The target was a DUF3077 domain-containing protein from Pseudomonadota.

Target sequence: MSATRLRTQAQEFGYSSGQALFSVNKGFDMIDALEHASSLLDIASKLTLNVACETAGSNEAHAAQHLSEMAKALVDACIGGAIAGKGGAQ

Starting binder: MSAFSKRIRRAIELLIDRLLEYPEDEAEELIEIILEGIEESGEDFEEIKEIIKEALEELRKKR

Structure prediction before any mutation:
């Protein structure tokens, strides 16, 4: 059974006025979280390309930014799990 | 390479790419912790282990 180091730690993101609006939940499988992050980045990449090709506008650019921020938070949550597993936290 | 293998490789590469933004000594330590966790899990993650070991080798070469 994988321990804490192969599971997410809570990872806050989506800051507004110094407070996080969102957080990745603790305890999710690392591989599953990373696959979701990859999927979000695939979508963000396509939206960004469409904006650059002028087939999409500012809404799509904002969506791509949000998706990229979510993907980064998922990856950082996995790193948080590795850090927590290093310190022996359960 | 199968679609499953490509998905897993891309997922692990996201983790590695992010960790490589850390100081090299911290990145190496965290990557080793994850590899040890996978080895101890008893799961058959041989492709994942190979990707991670390749990242460790590349990190050590840059030093």
């Amino acid at each position: 059974m994988s321990a804490t180091r192969l599971r997410t730690q809570a990872q806050e993101f989506g800051y507004s006025s110094g407070q996080a609006l969102f957080s990745v939940n603790k305890g999710f499988d690392m591989i599953d979280a990373l696959e979701h992050a990859s999927s979000l980045l695939d979508i963000a990449s396509k939206l960004t390309l469409n904006v650059a090709c002028e087939t999409a506008g500012s809404n799509e650019a904002h969506a791509a930014q949000h998706l990229s921020e979510m993907a980064k938070a998922l990856v950082d949550a996995c790193i948080g799990g590795a850090i927590a597993g290093k310190g022996g936290a359960q | 390479m199968s679609a499953f293998s490509k998905r897993i490789r891309r997922a692990i590469e996201l983790l590695i790419d992010r960790l490589l933004e850390y100081p090299e000594d911290e990145a190496e330590e965290l990557i080793e912790i994850i590899l040890e966790g996978i080895e101890e899990s008893g799961e058959d993650f041989e492709e994942i282990k190979e990707i991670i070991k390749e990242a460790l080798e590349e990190l050590r070469k840059k030093r």

All structures and binding effects described here were computed, not measured.

Round 1 mutated binder tyrosine 22 to phenylalanine, isoleucine 33 to glutamine and isoleucine 38 to tyrosine, and was predicted to be very harmful relative to the starting design, the first reference. Loop residue Tyr22 had rested on target Ile79, while in helix 2, Ile33 had met target Arg5, Ala82 and Lys86, and Ile38 target Leu6. The variant could not be placed reliably, so its contacts were unknown.

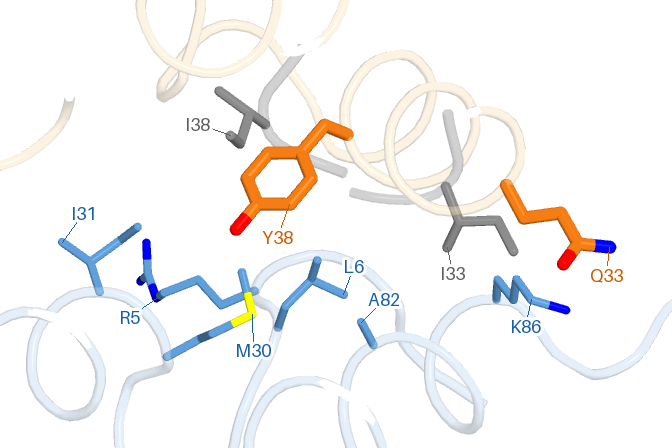
Isoleucine 33 to glutamine and isoleucine 38 to tyrosine (old side chains gray, new orange), near target Arg5, Leu6 and Lys86 (blue). Only one of the repeated predictions is pictured each time, with dashes for its possible hydrogen bonds; only those that persist from model to model count as bonds in the text.

In round 2, alanine 11 to tryptophan, glutamate 29 to glutamine and isoleucine 33 to alanine made the modelled interaction much weaker. No dependable pose emerged. Tryptophan may have been too large for the spot where Ala11, in helix 1, met target Leu34 and Glu35, and glutamine lacked the charge that had paired Glu29 with target Lys86.

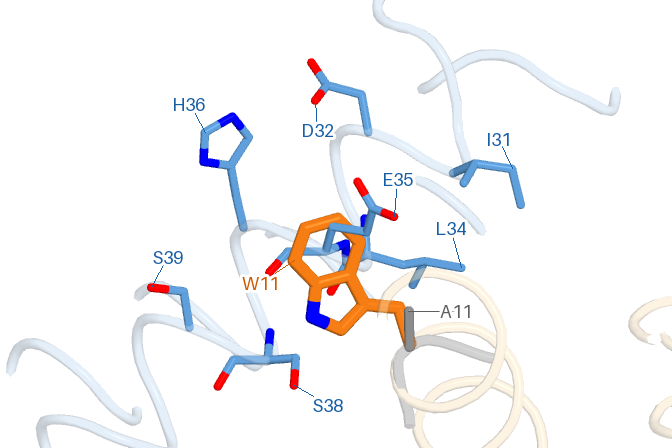
Alanine 11 to tryptophan, overlaid on the reference pose, with target Leu34, Glu35 and Ser38.

Round 3 combined lysine 6 to glutamate, isoleucine 33 to valine and lysine 53 to arginine, with a large predicted loss. Val33 kept the same target partners, and positions 6 and 53 made no lasting contact. Binder Phe4 gained packing on target Glu35, but Arg10 lost its salt bridge to target Asp42. These small shifts did not readily explain so large a drop.

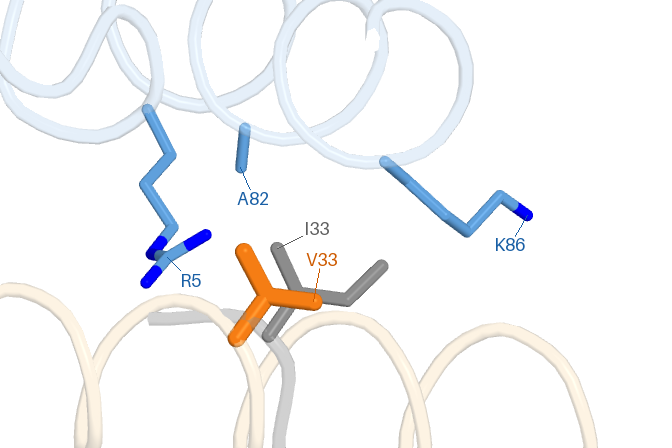
Isoleucine 33 to valine, with target Arg5, Ala82 and Lys86.

Lysine 6 to glutamate, isoleucine 12 to leucine and leucine 30 to isoleucine, in round 4, were predicted to be very harmful. Position 12 still only grazed target Ile31 and Leu34. In helix 2, residue 30 kept target Ile83 but traded Ala82 for Ile79, so the altered branching may have fitted less well.

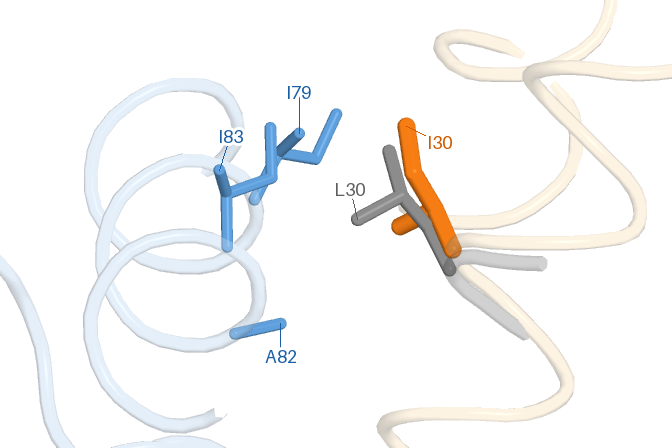
Leucine 30 to isoleucine, with target Ile79, Ala82 and Ile83.

Round 5 changed arginine 18 to aspartate, leucine 19 to valine and glutamate 29 to glutamine, and the modelled interaction became far weaker, with no settled pose. Although near target Lys72, Arg18 in helix 1 had formed a salt bridge with Asp76 and lain against Val75 and Ile79. Aspartate there would probably repel target Asp76, and the shorter Val19 might no longer reach Ile79.

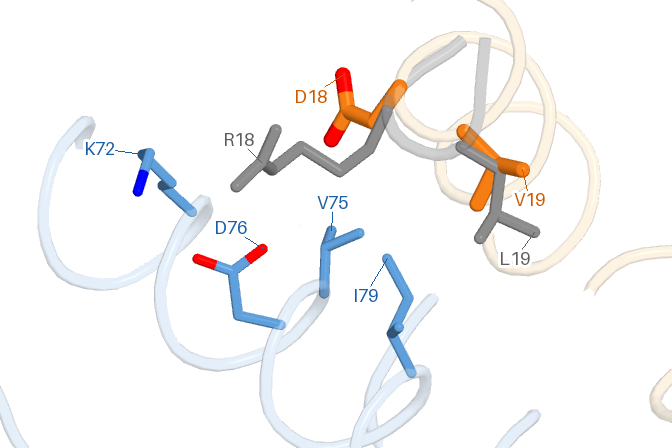
Arginine 18 to aspartate and leucine 19 to valine, overlaid on the reference pose, with target Lys72, Asp76 and Ile79.

In round 6, arginine 10 to asparagine, leucine 15 to isoleucine and arginine 18 to aspartate were predicted to do great harm. The binder's placement was uncertain. Helix 1 had given up the arginines that paired with target Asp42 and Asp76, and the side chain covering target Leu34 and Ile79 had changed shape.

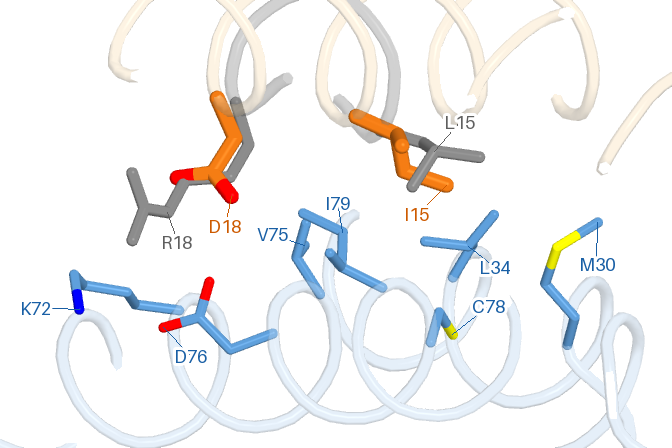
Arginine 18 to aspartate and leucine 15 to isoleucine, overlaid on the reference pose, with target Leu34, Asp76 and Ile79.

Round 7 introduced arginine 10 to methionine, isoleucine 33 to glycine and glutamate 40 to phenylalanine, greatly weakening the modelled interaction. Salt bridges to target Asp42 and Arg5 disappeared, and the binder sat differently, with Met10 on target Asn59, Phe40 on target Phe22 and Gly33 just brushing target His36.

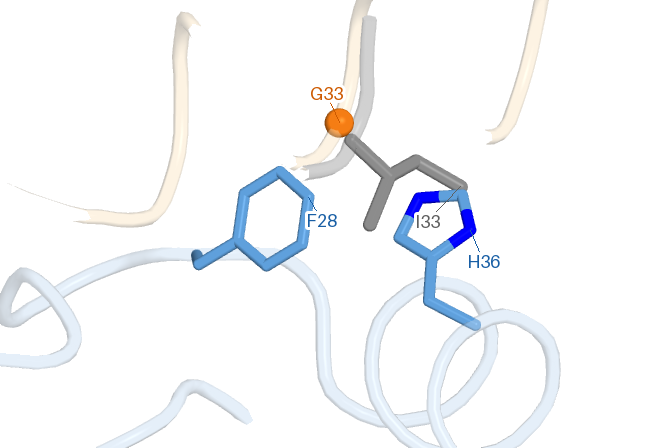
Isoleucine 33 to glycine, with the old binder overlaid on the new pose, near target Phe28 and His36.

Round 8 paired alanine 11 to glycine with tyrosine 22 to phenylalanine and was predicted to be helpful. Phe22 kept the ring against target Ile79. Gly11 only skimmed target Leu34 and Ser38, but binder Arg7 gained packing on target Glu35 and Ser39, and Ile8 on target Ile31. Removing a methyl group may have let helix 1 settle closer, although neither mutation was tested alone. This design became the reference.

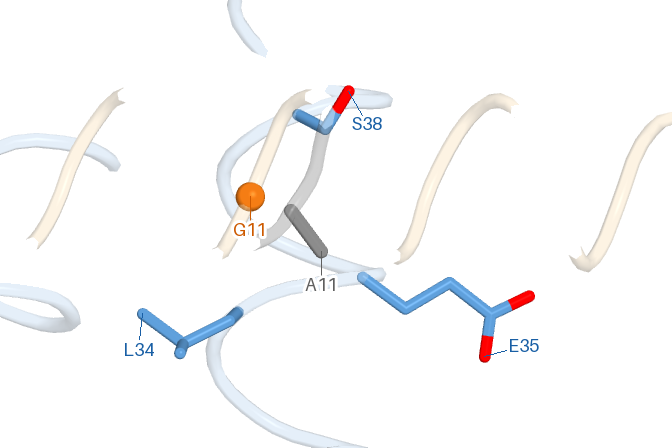
Alanine 11 to glycine, with target Leu34, Glu35 and Ser38.

With leucine 15 to phenylalanine and leucine 19 to glutamine in round 9, the modelled interaction grew much weaker. No trustworthy pose was found. Both leucines had touched target Ile79, and Leu15 also Leu34, a nonpolar patch that may tolerate a bulky ring or a polar amide poorly.

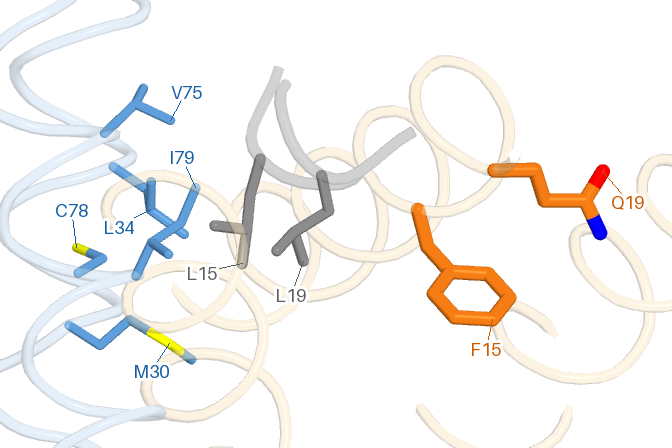
Leucine 15 to phenylalanine and leucine 19 to glutamine, overlaid on the reference pose, with target Leu34 and Ile79.

Round 10 mutated glycine 11 to alanine, isoleucine 12 to leucine and isoleucine 31 to leucine, and the predicted harm was large. Ala11 pressed on target Leu34, Ala37 and Ser38, while Leu12 made only slight contact and Leu31 no steady one. Helix 1 gained some contacts, but Arg7 lost packing on target Ser39, and Leu14 on target Ala37 and Leu41, suggesting that it had shifted.

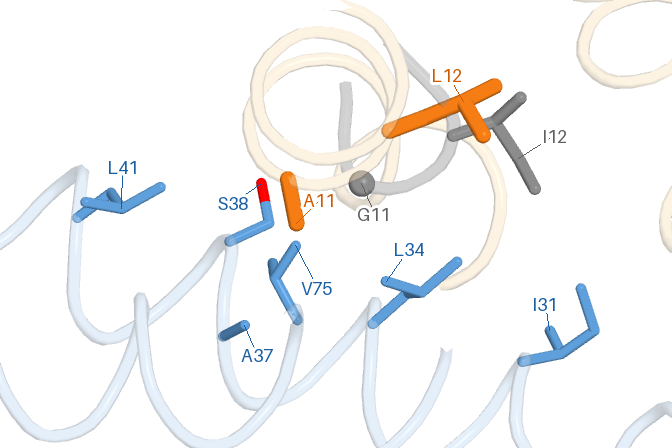
Glycine 11 to alanine and isoleucine 12 to leucine, with target Leu34, Ala37 and Ser38.

In round 11, arginine 10 to alanine, glycine 11 to alanine and isoleucine 33 to threonine sharply weakened the modelled interaction. Ala11 met target Leu34, and Thr33 made a backbone hydrogen bond to target Arg5 but left Ala82. The loss of two salt bridges, from Arg10 to target Asp42 and Glu36 to target Arg5, may have outweighed the gains.

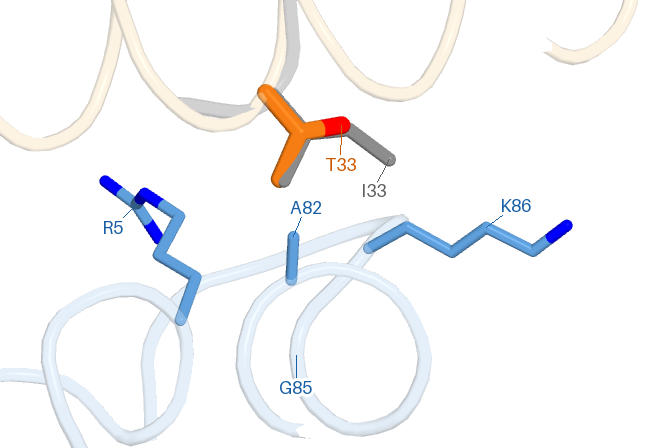
Isoleucine 33 to threonine, with target Arg5, Ala82 and Lys86.

Arginine 18 to leucine, isoleucine 38 to valine and phenylalanine 45 to tyrosine, in round 12, were predicted to be very harmful. The pose was unresolved. Leucine could not reproduce the salt bridge to target Asp76, and tyrosine added a hydroxyl to a loop side chain that had rested on target Ile31.

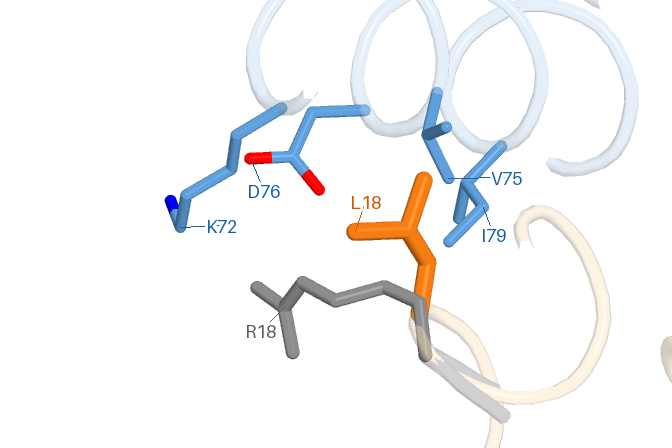
Arginine 18 to leucine, overlaid on the reference pose, with target Val75, Asp76 and Ile79.

Round 13 changed glutamate 29 to aspartate, isoleucine 34 to alanine and isoleucine 38 to valine, leaving the modelled interaction far weaker and the placement doubtful. All three shortened helix 2 side chains, plausibly drawing residue 29 away from target Lys86 and leaving a gap where Ile34 had met target Met30 and Ala82.

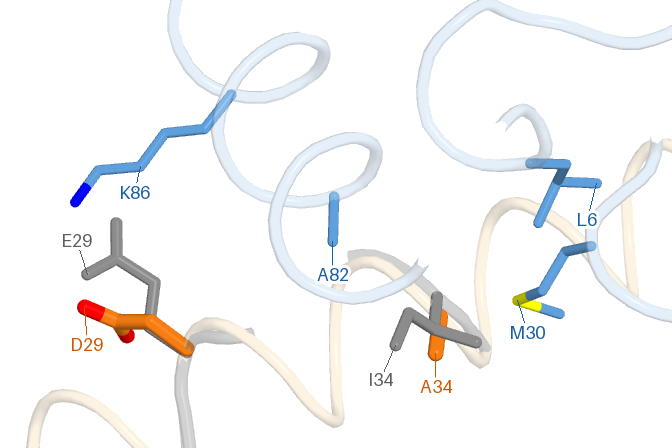
Isoleucine 34 to alanine and glutamate 29 to aspartate, overlaid on the reference pose, with target Met30, Ala82 and Lys86.

For leucine 15 to lysine and glutamate 36 to arginine, in round 14, the prediction was severe harm. No reliable complex resulted. In the reference pose, Lys15 would have put a charge against nonpolar target Leu34 and Ile79, and Arg36 would have faced the like charge of target Arg5.

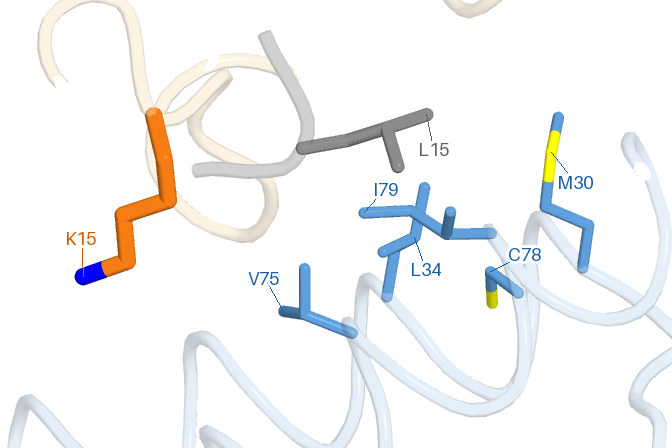
Leucine 15 to lysine, overlaid on the reference pose, with target Leu34, Val75 and Ile79.

Round 15, isoleucine 8 to valine with isoleucine 33 to leucine, was predicted to be harmless but no real improvement. Val8 retained target Ile31 and Glu35. Leu33 kept target Lys86 and exchanged its other packing for a backbone hydrogen bond to target Arg5, perhaps an even trade. The reference stayed unchanged.

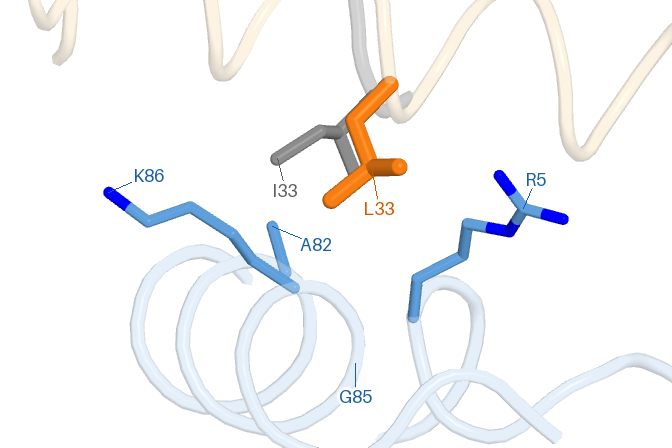
Isoleucine 33 to leucine, with target Arg5, Ala82 and Lys86.

In round 16, phenylalanine 4 to arginine, isoleucine 8 to valine and glycine 37 to aspartate made the modelled interaction stronger. Where Phe4 had simply leaned on target Glu35, Arg4 added salt bridges to it and to Asp32. Gly37 in helix 2 had scarcely reached the target, whereas Asp37 formed a salt bridge with target Arg5, hydrogen-bonded to the Leu6 backbone and lay against Leu6 and Met30. Val8 kept the same partners. The new charge pairs were a likely but unisolated cause, and all three mutations entered the reference.

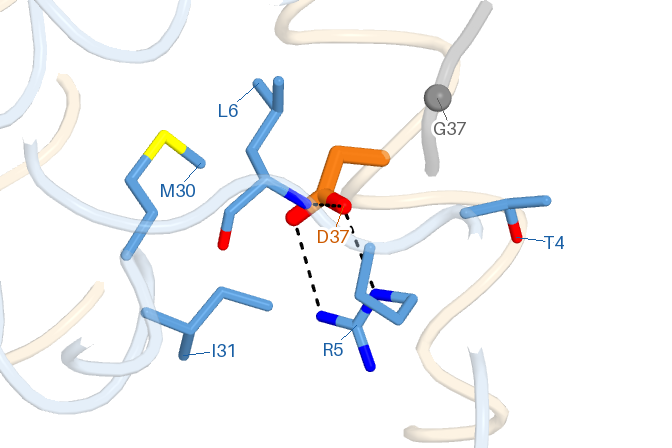
Glycine 37 to aspartate, with target Arg5, Leu6 and Met30.

Round 17 mutated isoleucine 33 to glutamate and aspartate 37 to asparagine, and was predicted to be harmful. Glu33 kept target Lys86 but lost Leu6. Asn37 preserved the hydrogen bond to the target backbone but not the salt bridge. Binder Glu43 paired with target Arg5 instead, possibly softening the loss.

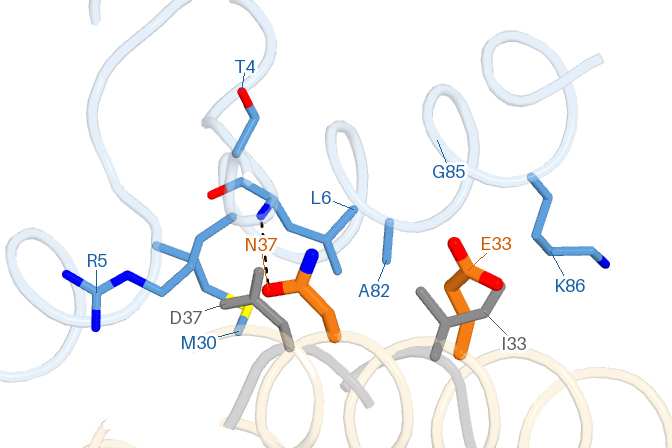
Aspartate 37 to asparagine and isoleucine 33 to glutamate, with target Arg5, Leu6 and Lys86.

After isoleucine 33 to alanine and lysine 49 to glutamate in round 18, the modelled interaction was much weaker. Ala33 no longer reached target Leu6, while position 49, in helix 3, stayed off the interface. Asp37 exchanged target Met30 for new contacts with Thr4 and the Arg5 backbone, and Phe45 left target Ile31, suggesting a wider loosening of nonpolar packing.

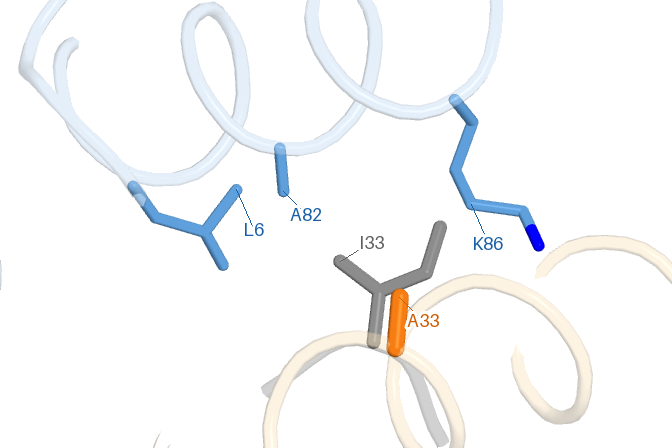
Isoleucine 33 to alanine, with target Leu6, Ala82 and Lys86.

Round 19 combined phenylalanine 22 to glutamine, glutamate 29 to aspartate and serine 41 to tryptophan, and was predicted to be very harmful. Gln22 lost target Ile79, although Asp29 still paired with target Lys86. Trp41 gained target Met30 and Ile31 but may have crowded its neighbours: Asp37 lost target Met30 and the salt bridge to Arg5, and Ile38 lost target Ile31.

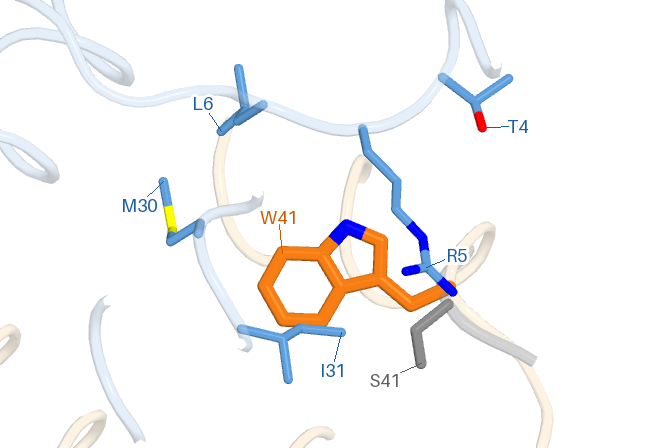
Serine 41 to tryptophan, with target Arg5, Met30 and Ile31.

The best design came from round 16 and had a confidently predicted interface. It carried phenylalanine 4 to arginine, isoleucine 8 to valine, alanine 11 to glycine, tyrosine 22 to phenylalanine and glycine 37 to aspartate.

Final binder: MSARSKRVRRGIELLIDRLLEFPEDEAEELIEIILEDIEESGEDFEEIKEIIKEALEELRKKR

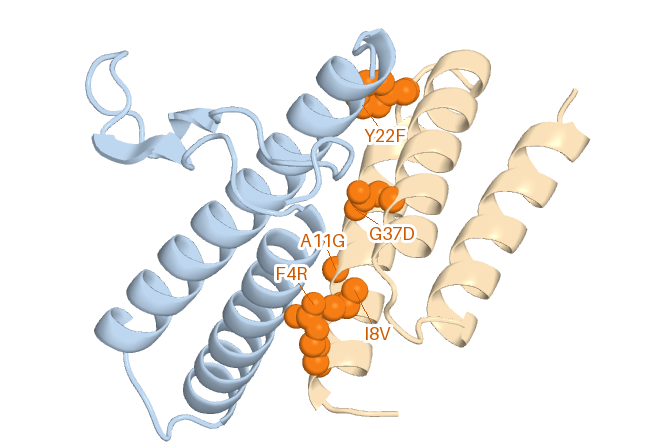
The final complex, with the target pale blue, the binder pale orange and the side chains that differ from the start as orange spheres.

Because mutations came in groups, preferences at single positions remained inferences. On binder helix 1, the predictions favored arginines at 4, 7 and 18 facing target Asp32, Glu35 and Asp76, along with Arg10, valine or isoleucine at 8, and glycine at 11. They favored nonpolar cover from Leu15, Leu19, Phe22 and Leu30 over target Leu34, Ile79, Ala82 and Ile83, and from Ile34, Ile38 and Phe45 over target Met30 and Ile31. Helix 2 did best with isoleucine or leucine at 33 and acidic residues at 29 and 37, opposite target Lys86 and Arg5. The predictions disfavored designs that removed or reversed these charge pairs, put polar groups against target Ile79, shrank binder residue 33 or 34, or added large rings at binder positions 11, 15 or 41.